Mutations in a Minibinder for a Bacterial Nucleotidyltransferase

Target, a bacterial nucleotidyltransferase: MIDSIEIVKKQIVDALMPLNPEIIILFGSYAYGVPNKNSDLDICIVEKEYSNKWKEKEKIRKLLNKIDMPMDILNPKLDEFEFYKNEINSVYYDADKKGIWLWKKNS

Starting minibinder: RSSDELQEEVDRFLTVRGKRRLSRQFDDAYFEFRARNGDGDPSLDELRRVFLRALEEHGPRALSARQRAELRRLINQ

Computed backbone of the complex, before any changes:
């Protein structure tokens, strides 16, 4: 599974680059837990701007659909991520503190 | 109040409370509506009904009775 996950990490980054993301994080069981065959890849992709989070999520799902693994996607804007990442109860806390950072834009 | 504002408010409610699974269930209900309706956007009233159904179906396992009442109020106005 380790060999396939490293390939999948690269596939995720390559597929999402057209969106010019600020941050991509792998979190959840594939990052710090024990995944099983029914586990989702938990991905947090942070973008600076878009008009509608849910239509953007549809676009993200479409870019990632060649990767043959179930996925659970969080897609905050950068300001939302920065605001909530330190809130211990928020959905973004574990991604920020325990996730594997697959991409971070230099800017 | 627009549909976008309703979606953002519901999303924020769930985000700050760490309800990732419930948030995904709400997202999936929205995407299922769009798929059944030719990828069309719901009206505000349609979105309310989608979210209220999701809350009734999935909310009891994720939210207290008080939290469910708060979210129901938020969805309705």
């Amino acid at each position: 599974m380790i060999d396939s996950i490293e390939i999948v990490k690269k596939q995720i980054v390559d597929a999402l680059m057209p969106l010019n993301p600020e941050i991509i994080i792998l979190f959840g069981s594939y990052a710090y837990g024990v995944p099983n065959k029914n586990s989702d890849l938990d991905i947090c992709i942070v973008e600076k701007e878009y008009s509608n989070k849910w239509k953007e999520k549809e676009k993200i799902r479409k870019l990632l659909n060649k990767i043959d693994m179930p996925m659970d996607i969080l897609n905050p804007k950068l300001d939302e991520f920065e605001f909530y990442k330190n809130e211990i109860n928020s959905v973004y806390y574990d991604a920020d503190k325990k996730g594997i950072w697959l991409w971070k834009k230099n800017s | 109040r627009s549909s976008d504002e309703l979606q953002e408010e519901v999303d924020r409610f769930l985000t700050v409370r760490g309800k990732r699974r419930l948030s995904r269930q709400f997202d999936d209900a929205y995407f299922e509506f769009r798929a059944r309706n030719g990828d069309g956007d719901p009206s505000l009233d349609e979105l309310r009904r989608v979210f209220l159904r999701a809350l009734e179906e999935h909310g009891p396992r994720a939210l207290s009775a008080r939290q469910r009442a708060e979210l129901r109020r938020l969805i309705n106005q």

The structures and binding effects described here were all computed, not measured.

1. Our calculations indicated that L14V was neutral toward complex formation with the target. Leu14, in the binder's first helix, had only grazed target Val91, and the shorter valine made no lasting contact. Little depended on this side chain, it seemed, and the starting design remained the running best.

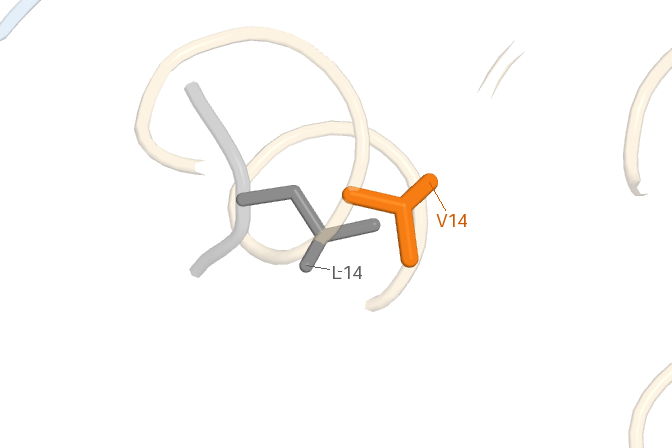
Close-up of L14V, with the old side chain gray and the new one orange; target residues, blue in these views, are here too distant to be drawn. Throughout, dashed lines are the polar contacts of just the one model drawn; the discussion ignores those that don't recur across predictions.

2. T15L was predicted to make the minibinder a tighter binder than the running best. Thr15, in the first helix, had rested against target Tyr84, Val91 and Tyr92, with a main-chain hydrogen bond to Val91. Leucine preserved that bond and the packing with Val91 and Tyr92, while exchanging Tyr84 for Leu74, which binder Arg20 ceased to touch. The main chain of binder Val16 also bonded to target Ser90. A larger, wholly nonpolar side chain probably suited this hydrophobic patch better than threonine. The mutant became the running best.

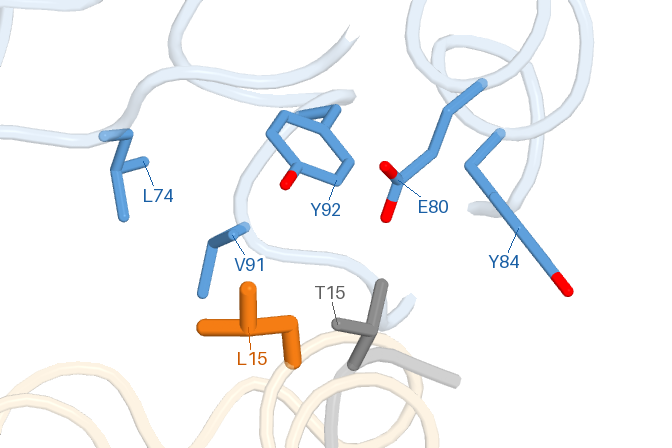
T15L with target Leu74, Glu80, Tyr84, Val91 and Tyr92.

3. All told, the G18N mutant was expected to bind more weakly. Gly18, in the loop between the binder's first two helices, had formed a main-chain hydrogen bond with target Asn89. Asparagine lost it, instead touching target Ser90 and hydrogen bonding to Asp94. Glycine tolerates backbone angles that are difficult for most residues, and the loop may have needed that freedom to meet Asn89. The mutation was dropped.

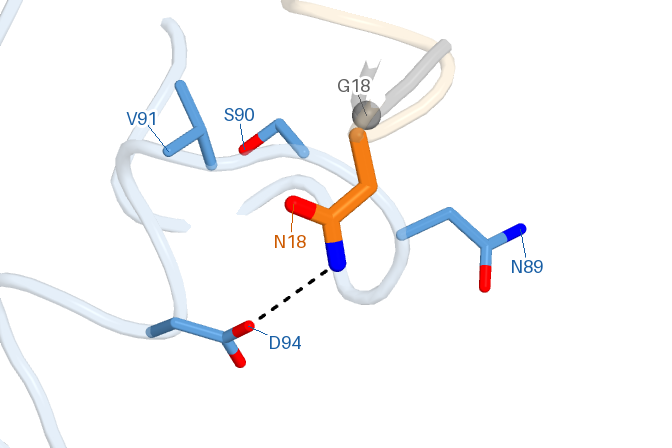
G18N with target Asn89, Ser90, Val91 and Asp94.

4. With D4A, predicted affinity held about level. Asp4, near the start of the first helix, had hydrogen bonded to target Asn52, whereas alanine merely brushed Asn52 and Trp54. The salt bridge from binder Arg20 to target Asp72 also disappeared. The bond at position 4 apparently contributed little, as is common where water can replace a polar partner. The running best was unchanged.

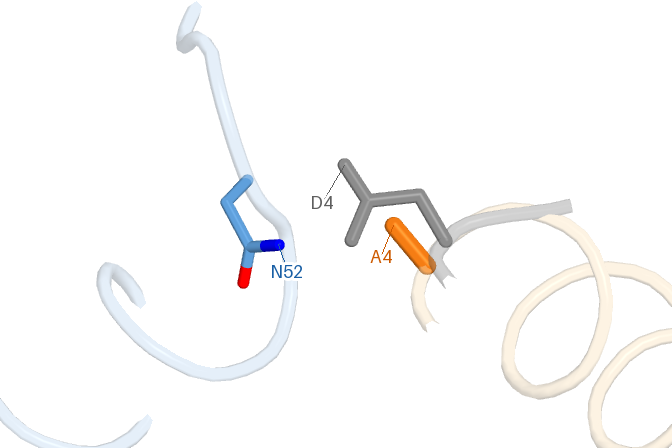
D4A with target Asn52.

5. For the F31W mutant, the computed verdict was detrimental. Phe31, in the binder's second helix, had lain against Trp54, Lys57, Glu58 and Arg61 of a target helix. Tryptophan kept Trp54 and Glu58 but traded Lys57 and Arg61 for Lys55. Binder Glu8 meanwhile lost its contacts with target Lys53 and Trp54. The bulkier ring may have been awkward to accommodate, although the contacts did not establish a cause. It was not kept.

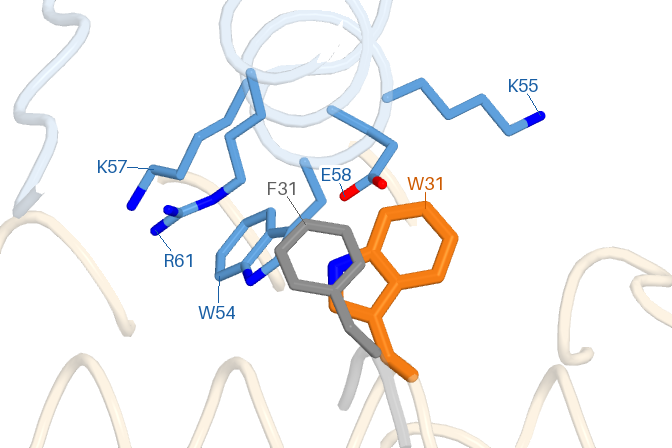
F31W with target Trp54, Lys55, Lys57, Glu58 and Arg61.

6. Calculations indicated that F31R and R34V together disfavored complex formation. Arg31 lost the phenylalanine's packing with target Trp54 and Lys57 and formed a salt bridge with Glu58, but lay close to the similarly charged Arg61. Valine at position 34, also in the second helix, gave up the original arginine's bridge to Glu58 and found no stable partner. Binder Asp27 additionally lost its bonds to target Trp54 and Lys57. The cost could not be divided between the mutations, and both were discarded.

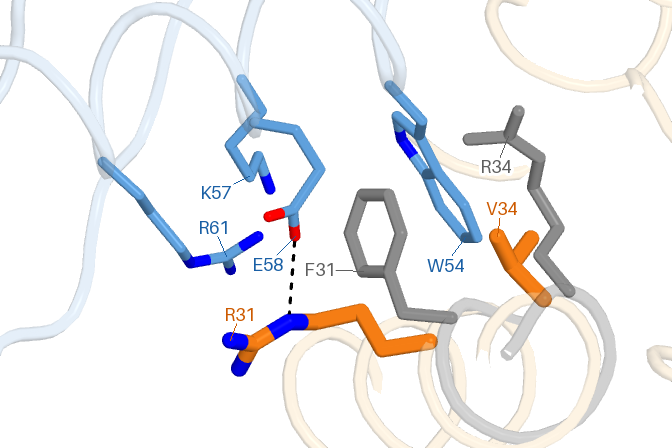
F31R and R34V with target Trp54, Lys57, Glu58 and Arg61.

7. The pair D27E and F31R was predicted to give a far tighter binder than the running best. Asp27, in the second helix, had made a hydrogen bond to target Trp54 and a salt bridge to Lys57. Glutamate, longer by a methylene group, lay against both residues and bridged to Arg61 as well as Lys57. Arg31 retained none of the phenylalanine's packing and was still near the positive Arg61. In the first helix, binder Asp4 settled against target Ser51 and Asn52, and Gln7 bonded to the main chain of Lys53. Glutamate's reach toward the basic residues offered a plausible explanation, but neither mutation was tested alone. Both entered the new running best.

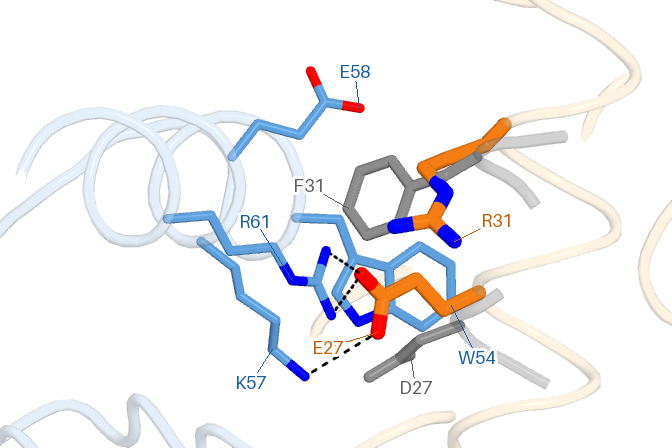
D27E and F31R with target Trp54, Lys57, Glu58 and Arg61.

8. Overall, the mutant carrying E27M and Y30S was expected to bind far more weakly. Uncharged methionine could not maintain the salt bridges to target Lys57 and Arg61, and it scarcely reached Trp54. Tyr30, a helical turn away, had hydrogen bonded to target Asn52 and leaned on Trp54; the small serine did neither. Losing either the charge or the ring could have been responsible, and the running best kept both.

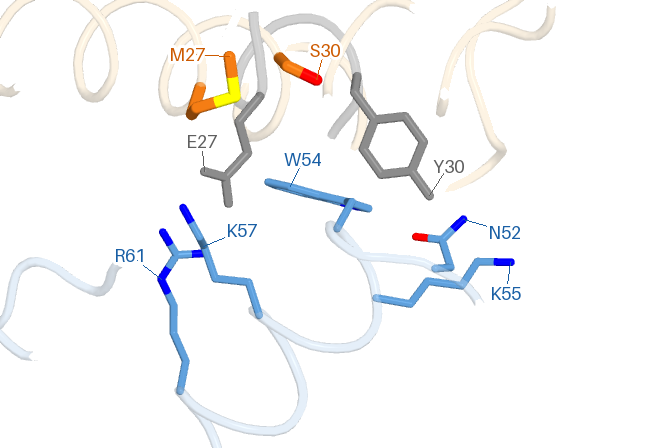
E27M and Y30S with target Asn52, Trp54, Lys55, Lys57 and Arg61.

9. As a result of Q7M and L15F, predicted affinity fell sharply. Gln7 had hydrogen bonded to target Asn52 and to the main chain of Lys53 and Trp54, while resting on Trp54. Methionine preserved only the packing. At position 15, phenylalanine touched target Tyr84 and Tyr92 but lost Leu74 and Val91, including the main-chain bond to the latter. The rigid ring may have fitted poorly where leucine had sat, though its effect was not separated from that of Q7M. The pair was rejected.

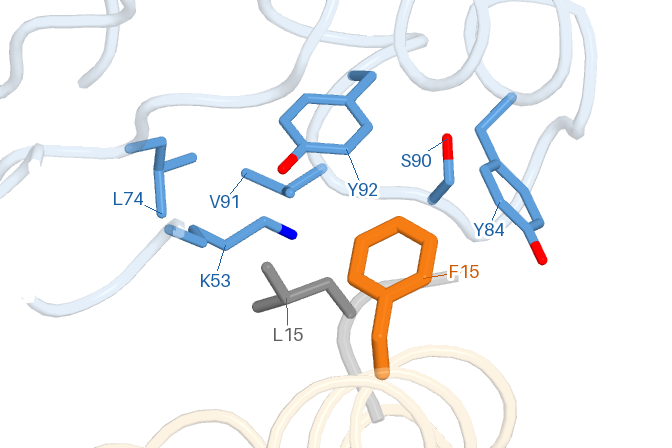
L15F with target Lys53, Leu74, Tyr84, Ser90, Val91 and Tyr92.

10. The computed verdict on R17T with E27I was strongly detrimental. Arg17, at the end of the first helix, had made only glancing contact with target Asn89, whereas Glu27 had paired with Lys57 and Arg61. The mutant could not be placed reliably on the target, so its contacts were unknown. Isoleucine cannot form salt bridges, making position 27 a reasonable but unproven suspect. Neither mutation was carried forward.

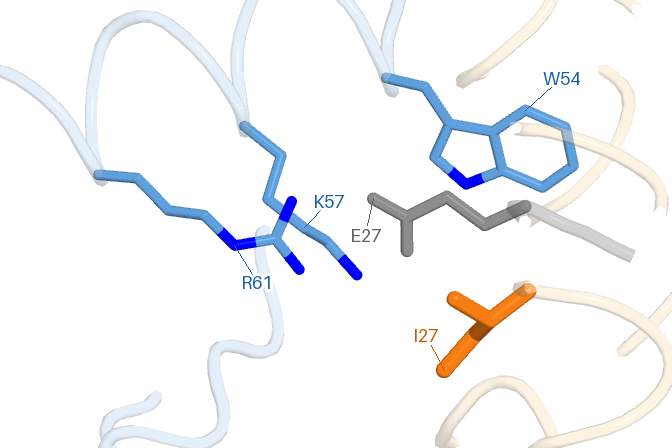
E27I, with the mutant laid onto the earlier design's pose, beside target Trp54, Lys57 and Arg61.

11. Our calculations indicated that D4S with Q7L had little effect on complex formation. Ser4 still touched and hydrogen bonded to target Asn52, though it no longer reached Ser51. Leu7 gave up the glutamine's hydrogen bonds and lay against target Lys53 and Trp54, while binder Asp11 gained a hydrogen bond to Trp54. These new contacts may have offset the losses. The running best stood, and the result suggested that Gln7's bonds were replaceable, pointing toward L15F as the likelier liability in mutant 9.

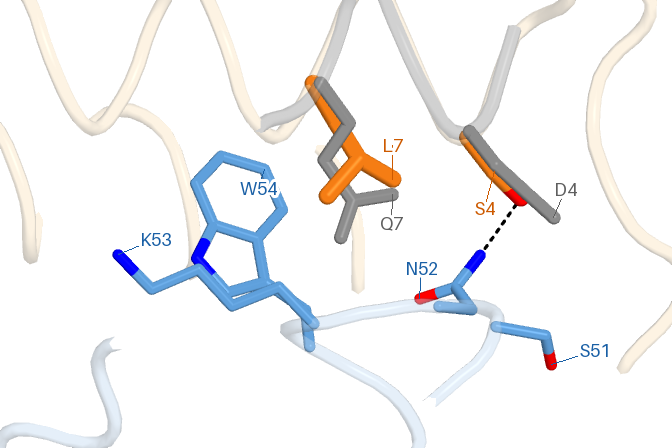
Q7L and D4S with target Ser51, Asn52, Lys53 and Trp54.

12. V16M likely made the minibinder a looser binder than the running best. Like valine, methionine at this first-helix position touched target Tyr84 and formed a main-chain hydrogen bond with Ser90. The neighboring binder Leu15, however, lost contact with target Tyr92. The longer side chain may have disturbed the leucine's seating without gaining a partner of its own. Valine was retained.

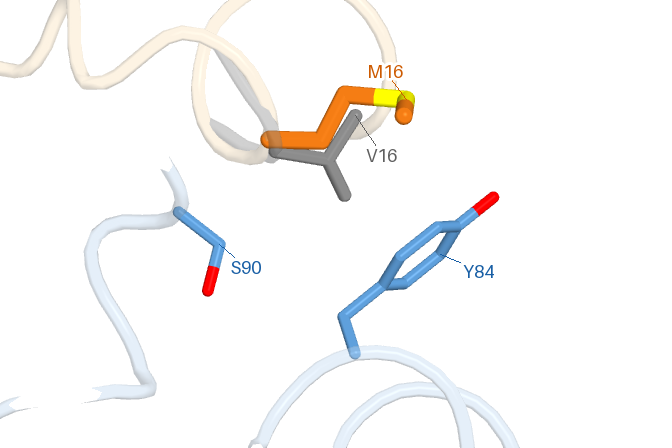
V16M with target Tyr84 and Ser90.

13. On balance, the L15N mutant was predicted to bind far more weakly. Asparagine kept the main-chain bond to target Val91, touched Val91 and Tyr92, and even added a hydrogen bond to Tyr92, but it lost Leu74. Binder Asp4 and Gln7 also lost contacts around target Ser51 to Lys53. Burying an amide among nonpolar groups probably cost more than the new bond returned. Notably, threonine, phenylalanine and asparagine had all missed Leu74. Leucine stayed in place.

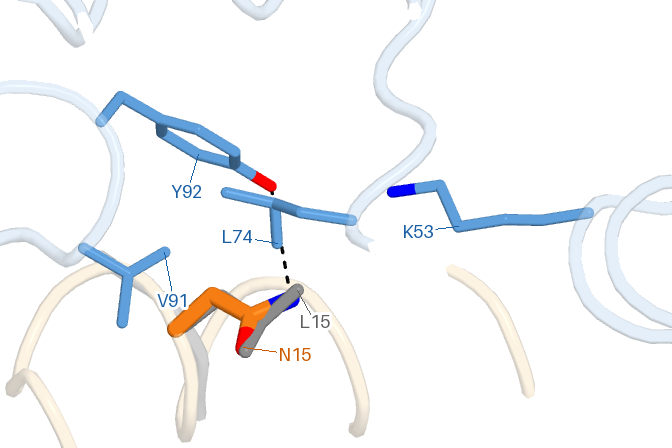
L15N with target Lys53, Leu74, Val91 and Tyr92.

14. With G18V and Y30L, computed affinity decreased greatly. Val18 lost the glycine's main-chain bond to target Asn89 and made no steady contact in exchange. Leu30 still met target Trp54 but lacked the hydroxyl to bond with Asn52. The result agreed with the preference for glycine seen in mutant 3, although Y30L may have shared the cost. Both were set aside.

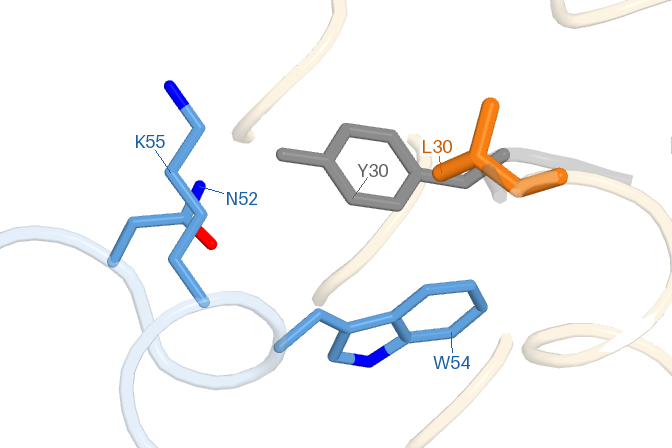
Y30L with target Asn52, Trp54 and Lys55.

15. The mutant combining D4N and R24N was computed to be inconsequential for binding. Asn4 preserved the aspartate's contacts with target Ser51 and Asn52 and added a hydrogen bond to the Ser51 main chain. In the second helix, Asn24 gave up the arginine's salt bridge to target Asp72 and only skimmed Asp72 and Lys57. Either both changes mattered little or they canceled. The running best was not replaced.

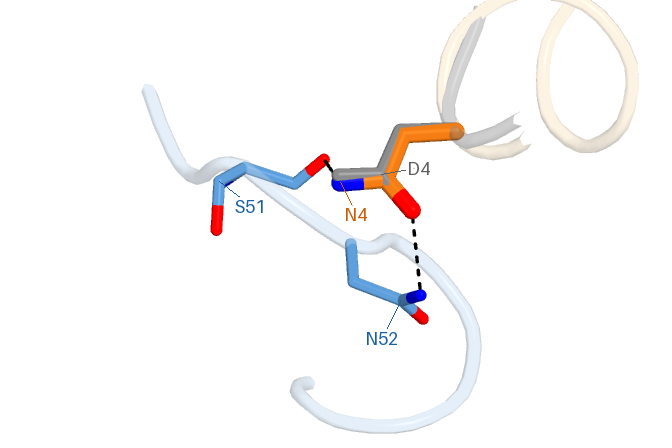
D4N with target Ser51 and Asn52.

16. Calculations indicated that Q7Y was roughly neutral toward complex formation. Tyrosine lost the glutamine's hydrogen bonds to target Asn52, Lys53 and Trp54, but it still lay against Trp54 and gained a hydrogen bond to Lys57. Together with mutant 11, this suggested that quite different side chains could serve at position 7 while covering the tryptophan. The running best kept Gln7.

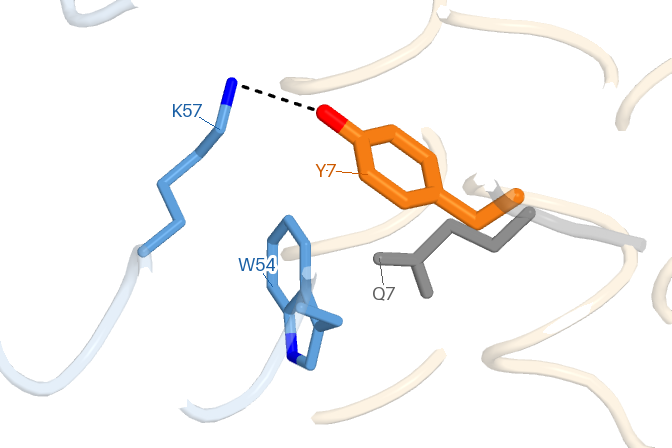
Q7Y, with the old binder laid onto the new pose, beside target Trp54 and Lys57.

17. F26L and F51Y together were predicted to give a much looser binder. Phe26, in the binder's second helix, had been in marginal contact with target Trp54, and Phe51, in the third, had rested against it. Neither replacement contacted the target steadily, and binder Gln7 lost its bonds to the main chain of target Lys53 and Trp54. The phenylalanines may also have supported the packing of the binder's own helices, but the contacts could not show this or apportion the loss. Neither mutation was adopted.

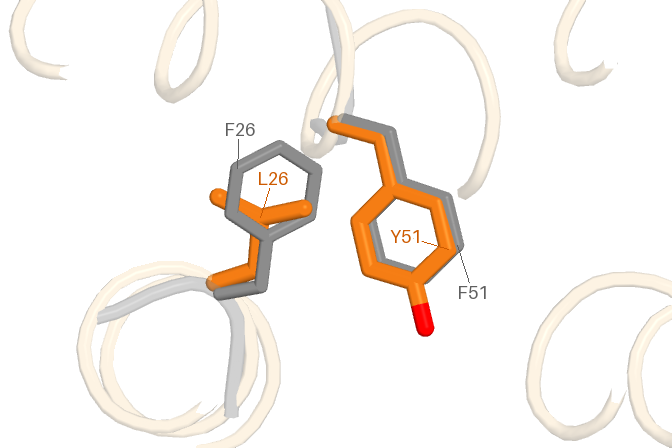
F51Y and F26L, with the old binder laid onto the new pose and no target residue near enough to be drawn.

The best design overall was mutant 7, which carried T15L, D27E and F31R. It was predicted to bind far better than the starting design, with a confidently modelled interface.

Final minibinder: RSSDELQEEVDRFLLVRGKRRLSRQFEDAYREFRARNGDGDPSLDELRRVFLRALEEHGPRALSARQRAELRRLINQ

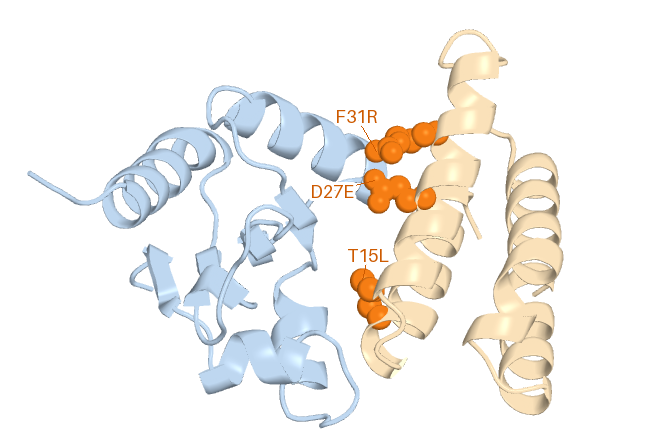
The final complex, with the target pale blue, the binder pale orange and the side chains that differ from the start shown as orange spheres.

The predictions favored a binder that engaged both a hydrophobic patch and a charged helix on this target. At the patch formed by target Leu74, Val91 and Tyr92, binder position 15 was best filled by leucine; polar residues fared worse, as did phenylalanine in a double mutant. Valine at 16 and glycine at 18 completed a stretch whose main chain bonded to target Asn89, Ser90 and Val91, and larger residues at those positions were disfavored.

At the helix, the predictions favored glutamate at binder position 27, reaching target Lys57 and Arg61, in combination with arginine at 31. Double mutants that made position 27 nonpolar fared very poorly. So did those that altered Tyr30, or Phe26 and Phe51, the binder's aromatic residues around target Trp54, and these were best preserved. Tryptophan at 31 was also disfavored. The salt bridges from binder Arg20 to target Asp42 and Asp72, and from Arg34 to Glu58, persisted in the final design, though their individual worth was not established. Positions 4, 7 and 14, and perhaps 24, accepted substitutions with little predicted change in binding.